The target is a HicB-like antitoxin of toxin-antitoxin system domain-containing protein, possibly a single domain of it.

Target sequence: MRYVYPCNIEGNETDGDGFTAIFPDVNGAITGGFTFKEALINAEDCLVVALSACVDCYEELPTPSPYQKGQELLTVQPVIAAQLDLYTAMREQNIGLPQLAQRLGISEDAAAPLLSLDYRTPIGQVIEAMYAVGCAPAVTEQVA

Starting nanobody, numbered sequentially: EVQLVESGGGLVQAGGSLRLSCVASGIDISRDMLAWYRQPPGNERDWVATISPSATLYADSVKGRFTVSRDNAKNTLYLQMNSLEPEDTATYYCWDRRNHIWGQGTLVTVSS

Modelled complex:
Amino acid sequence: MRYVYPCNIEGNETDGDGFTAIFPDVNGAITGGFTFKEALINAEDCLVVALSACVDCYEELPTPSPYQKGQELLTVQPVIAAQLDLYTAMREQNIGLPQLAQRLGISEDAAAPLLSLDYRTPIGQVIEAMYAVGCAPAVTEQVA
Amino acid sequence: EVQLVESGGGLVQAGGSLRLSCVASGIDISRDMLAWYRQPPGNERDWVATISPSATLYADSVKGRFTVSRDNAKNTLYLQMNSLEPEDTATYYCWDRRNHIWGQGTLVTVSS
């Protein structure tokens, strides 16, 4: 899967101190939970939030470091991965939302959800946008 | 109709504190990814912080000084700003990412 990031989840389950989850490759991406499972669920959400900040600032997505023993490998839902593919293609062409909207023949407000990193965005619309910028969707995105 | 309305801005001395509010109407923001942005005078809009149901992320320039929180019963997003500096002077906007709706902003002025 694309957009897979190692995450350090540290702590213990014996007392109320809980667990801390940190993404070494993603600046400021830190969260936690009272249990390991809670920290893991929160870390998945934290990754999407951190990548959304990169998209909002029109910045290059962070490059994942190689897996190290003891780390968890976390990723994003397929529809969010498709939106990140679209964003990456847009950055490569140095275009923003106005140009994407123009290519699709829609308003910027109608195009904005295509980069929202929201799992509720219809994947078919993201795929159409990827074709508009000359980006071939991955096999898993084509099925959805 | 979906609206976001910011309030709580004003004039404050350096080192002071302010709490901004962003009240949502026409949508339930409890599960939305929301953000605070600021636009310093004569400059581009800068990202400040983003909050989701279970995660919060801050720009490096505000970490440790600013805290974002959410009150789902009041459908309201907050920004607590402490240890304010003159460089924090800006119009502050809240933004609902999913719906692509911006508020009109609230001005914060920090004097030395």

All structures and binding outcomes described here are computed predictions, not experimental measurements.

The first mutant changes arginine 97 to leucine in the binder's CDR3, and is expected to be a much weaker binder. Arg97 forms a salt bridge with target Asp56 and hydrogen bonds to the backbone of target Leu115 and Ser116. Leucine can do neither, which probably explains why no reliable pose emerges.

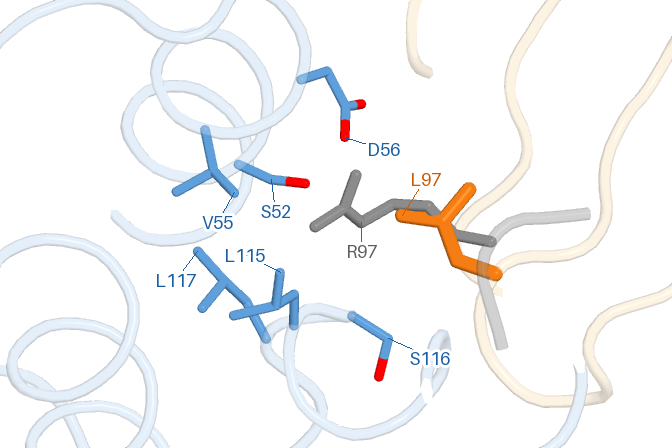
Arginine 97 to leucine near target Asp56, Leu115 and Ser116, with the old side chain gray, the new one orange and the target's residues blue. Dashes in these pictures mark polar contacts in a single prediction; some don't hold up in repeat predictions, and the text doesn't count them.

Changing leucine 57 to tryptophan in CDR2 is predicted to impair binding severely. Leu57 rests against target Gly28, Val49 and Ala50, a small nonpolar patch. The mutant cannot be placed with confidence, perhaps because the broad indole ring does not fit there.

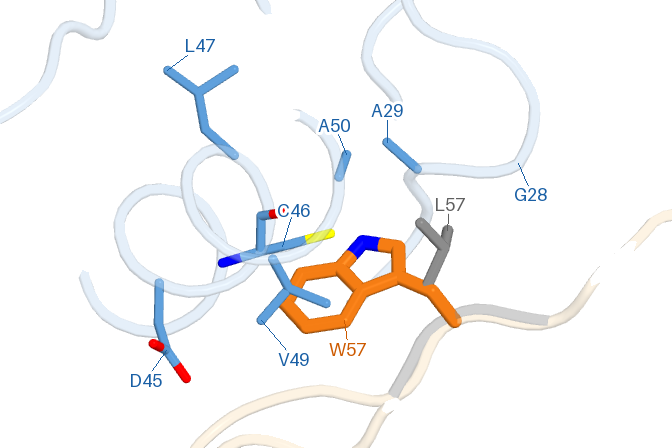
Leucine 57 to tryptophan, overlaid on the parent's pose, near target Gly28, Val49 and Ala50.

With aspartate 32 to asparagine in CDR1 and histidine 100 to valine in CDR3, the modelled interface deteriorates. Asp32 has no steady contact, while His100 lies against target Asp109 and Ala112. Valine offers that carboxylate no polar partner, but the mutant's pose is uncertain and either substitution could be responsible.

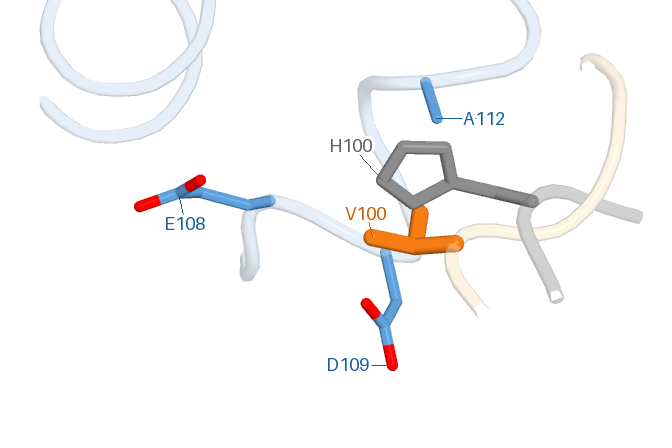
Histidine 100 to valine near target Glu108, Asp109 and Ala112.

Histidine 100 to asparagine, made alone, is predicted to boost binding. Asn100 keeps the contact with target Ala112 and hydrogen bonds to Asp109, which histidine only touches. A small amide seems well suited to this acidic neighbor, although binder Tyr37 loses its hydrogen bond to target Asp56. This mutant becomes the parent sequence.

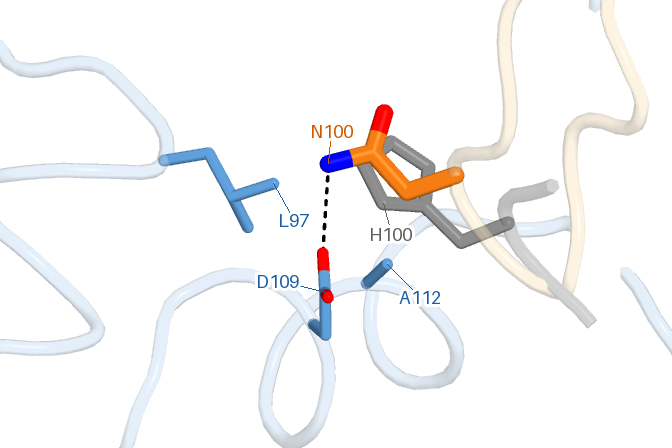
Histidine 100 to asparagine near target Asp109 and Ala112.

Combining arginine 31 to lysine in CDR1 with asparagine 100 to tyrosine is predicted to diminish binding. Despite their like charges, Arg31 lies against target Arg120 and makes a backbone hydrogen bond to it, whereas lysine finds no lasting contact. Tyr100 still touches target Ala112 but gives up the bond to Asp109. Either loss could matter.

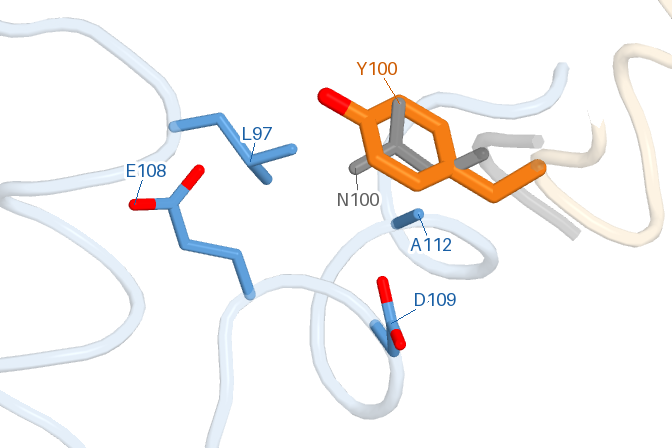
Asparagine 100 to tyrosine near target Glu108, Asp109 and Ala112.

When CDR2 receives both proline 53 to arginine and leucine 57 to isoleucine, the modelled interface improves. Pro53 only grazes target Asp45, and arginine likewise just brushes Ile41, Asn42 and Asp45, though it brings positive charge near the acid. Ile57 retains target Val49 and Ala50 and exchanges Gly28 for Ala29. These modest changes do not show which substitution helps, and both enter the parent sequence.

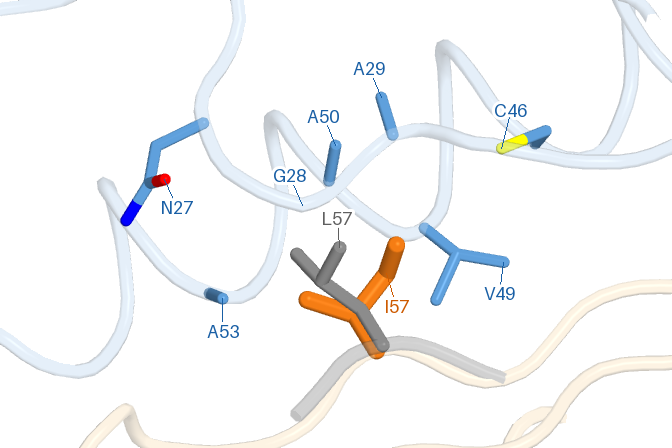
Leucine 57 to isoleucine near target Gly28, Ala29, Val49 and Ala50.

A mutant carrying arginine 31 to asparagine and, in CDR2, alanine 55 to leucine is expected to be a far weaker binder. Asn31 lacks the hydrogen bond that Arg31 now makes to target Tyr119. Leu55 touches target Cys46, as alanine does, but binder Ile57 loses target Ala29 and Ala50, and framework Asp60 loses its hydrogen bond to target Asn27. The larger side chain may be prying the loop away.

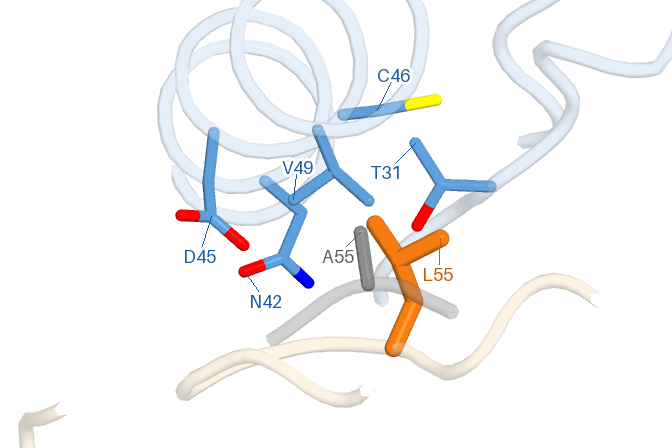
Alanine 55 to leucine near target Asp45, Cys46 and Val49.

Pairing arginine 31 to asparagine with isoleucine 57 to phenylalanine is predicted to impair binding. The ring keeps isoleucine's contacts and adds target Gly28 and Ala53, yet the hydrogen bonds to target Tyr119 and Asn27 again disappear. Broader packing evidently does not guarantee a better interface. The drop is smaller than in the previous mutant, which shares Asn31, suggesting that Leu55 is more costly than Phe57.

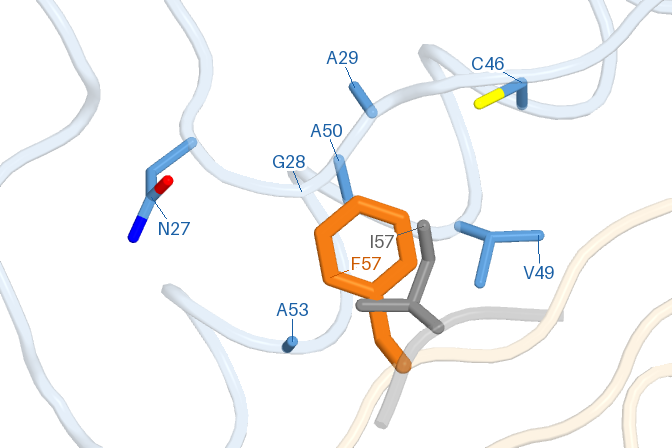
Isoleucine 57 to phenylalanine near target Gly28, Ala29, Val49, Ala50 and Ala53.

The modelled interface deteriorates with arginine 31 to phenylalanine plus serine 54 to glycine in CDR2. Phe31 makes no steady contact, forfeiting the bond to target Tyr119. Gly54 forms backbone hydrogen bonds with target Thr31 and Asp45, but lacks serine's side-chain bond to Asp45 and its contact with Asn42. Glycine may also loosen the loop, though its effect is not isolated.

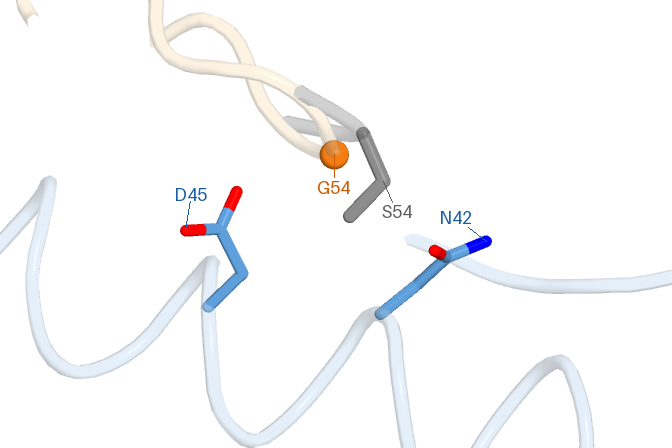
Serine 54 to glycine near target Asn42 and Asp45.

Serine 52 to tyrosine in CDR2, together with arginine 97 to tyrosine, is predicted to diminish binding greatly. In the parent sequence, binder Ser52 hydrogen bonds to target Asp45 and Arg97 pairs with target Asp56. Neutral rings now replace the partners of both acids, and no dependable pose results. Judging from the leucine mutant, losing Arg97 might be enough.

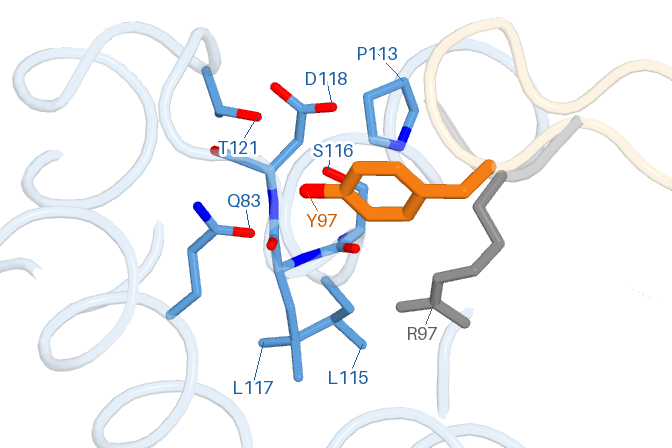
Arginine 97 to tyrosine, overlaid on the parent's pose, near target Leu115, Ser116 and Asp118.

Arginine 31 to asparagine with arginine 97 to glutamate is expected to give a much weaker binder. Asn31 trades the bond to target Tyr119 for a backbone hydrogen bond to Arg120. Glu97 hydrogen bonds to target Ser52 and Ser116, but places a negative charge beside Asp56. Turning a salt bridge into a repulsion is probably the main cost.

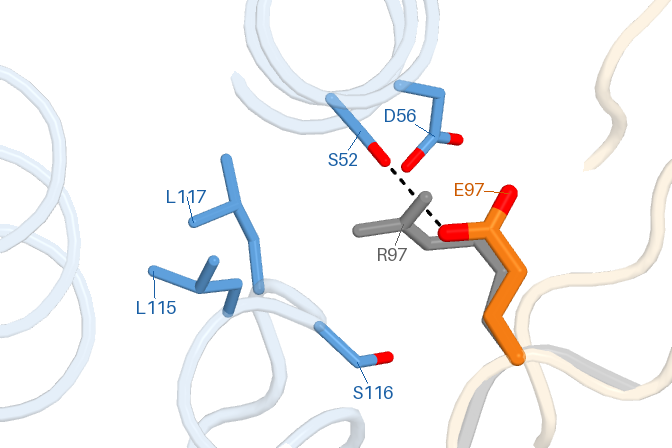
Arginine 97 to glutamate near target Ser52, Asp56 and Ser116.

Arginine 98 to tyrosine in CDR3 leaves predicted binding essentially unchanged. Arg98 forms a salt bridge with target Asp118 but also sits near the positive Arg120. Tyrosine touches both and adds Pro113, so the lost attraction may be balanced by new packing and less repulsion. The parent sequence keeps Arg98.

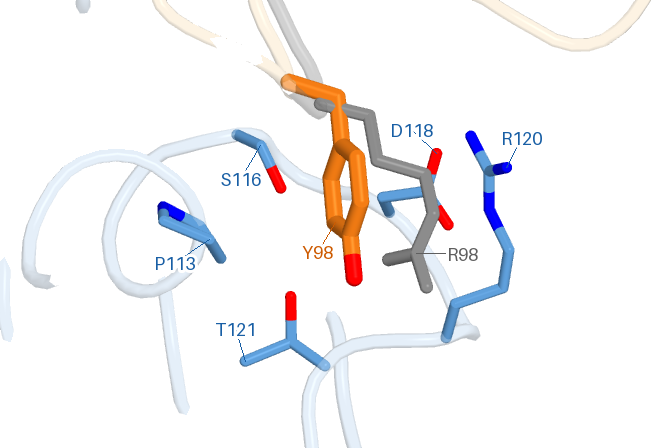
Arginine 98 to tyrosine near target Pro113, Asp118 and Arg120.

Serine 52 to arginine combined with arginine 98 to aspartate is predicted to improve binding. The pose shifts, and Asp98 makes no steady contact, while binder Arg31 and Asp32 release target Tyr119 and Arg120. Arg52 replaces serine's hydrogen bond to target Asp45 with a salt bridge and also lies against Val49. Binder Ser54 gains a hydrogen bond to target Thr31, and binder Thr56 bonds backbone to backbone with Ile30 on the same target strand. The gain plausibly comes from this closer fit of CDR2, although neither substitution is tested alone. Both join the parent sequence.

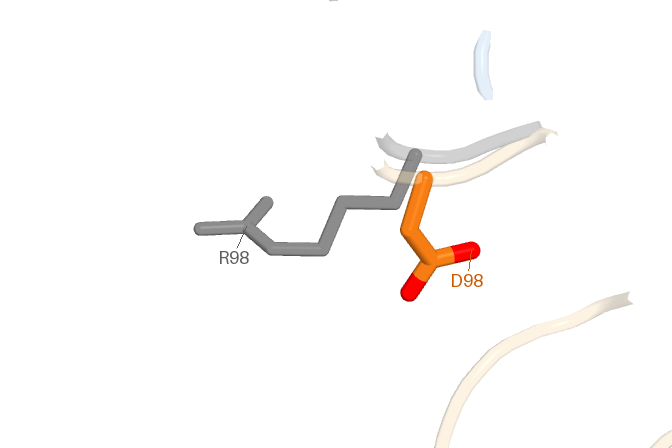
Arginine 98 to aspartate, with the earlier binder overlaid on the new pose and no target residue near enough to draw.

With arginine 52 to tyrosine and arginine 53 to tyrosine, the modelled interface deteriorates sharply. Both arginines now form salt bridges with target Asp45. Tyrosines remove that charge pairing and add rigid rings, a likely reason that the mutant has no trustworthy pose.

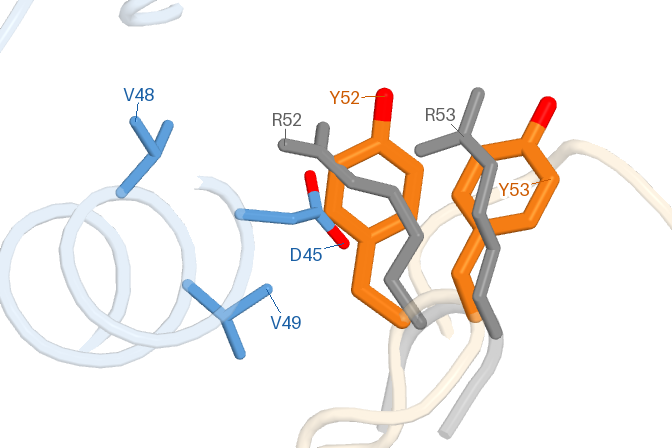
Arginine 52 to tyrosine and arginine 53 to tyrosine, overlaid on the parent's pose, near target Asp45, Val48 and Val49.

Alanine 55 to methionine alongside arginine 97 to glycine is predicted to impair binding heavily. Ala55 nestles against target Cys46 and Val49, where methionine may be too long, and glycine removes the salt bridge to target Asp56. No pose is reliable, so the two effects cannot be separated.

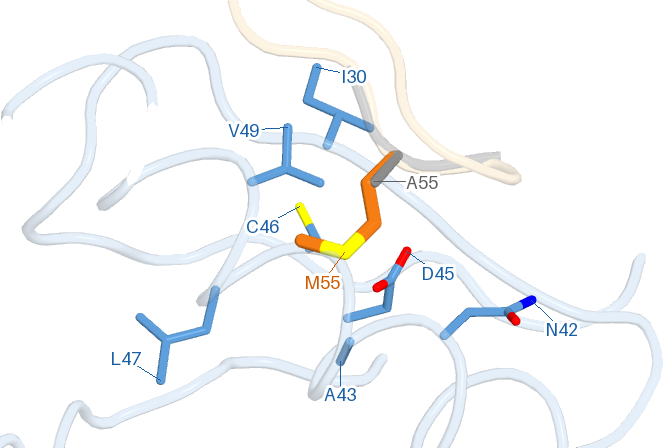
Alanine 55 to methionine, overlaid on the parent's pose, near target Asp45, Cys46 and Val49.

The best design carries serine 52 to arginine, proline 53 to arginine, leucine 57 to isoleucine, arginine 98 to aspartate and histidine 100 to asparagine. Its interface is modelled with confidence, and it is expected to be a much stronger binder than the starting nanobody.

Final sequence: EVQLVESGGGLVQAGGSLRLSCVASGIDISRDMLAWYRQPPGNERDWVATIRRSATIYADSVKGRFTVSRDNAKNTLYLQMNSLEPEDTATYYCWDRDNNIWGQGTLVTVSS

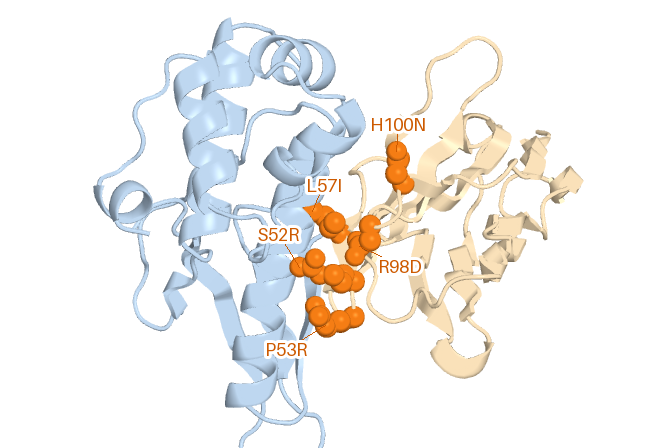
The final complex, with the target pale blue, the binder pale orange and the side chains that differ from the start as orange spheres.

Against this target, the predictions favor positive charge at two helical aspartates, with binder Arg52 and Arg53 facing target Asp45 and binder Arg97 facing target Asp56. Arg97 also bonds to the backbone of target Ser116, and every mutant that replaces it fares far worse.

Between these acids, the predictions favor compact nonpolar side chains: binder Ala55 against target Cys46 and Val49, and binder Ile57 against target Gly28, Ala29 and Ala50. Binder Met33, Trp47, Thr50 and Trp95 also cover the helix, though none is varied. At the edge, binder Ser54 and the backbone of Thr56 hydrogen bond to the target's strand, while framework Asp60 and Lys63 bond to target Asn27.

Binder position 98 appears tolerant. Asn100 helps when introduced, but neither it nor Arg31 holds a steady contact in the final pose. The changes to avoid, several of them seen only in pairs, are a neutral or acidic residue at binder position 97, tyrosines at 52 and 53, glycine at 54, larger side chains at 55 and aromatic rings at 57.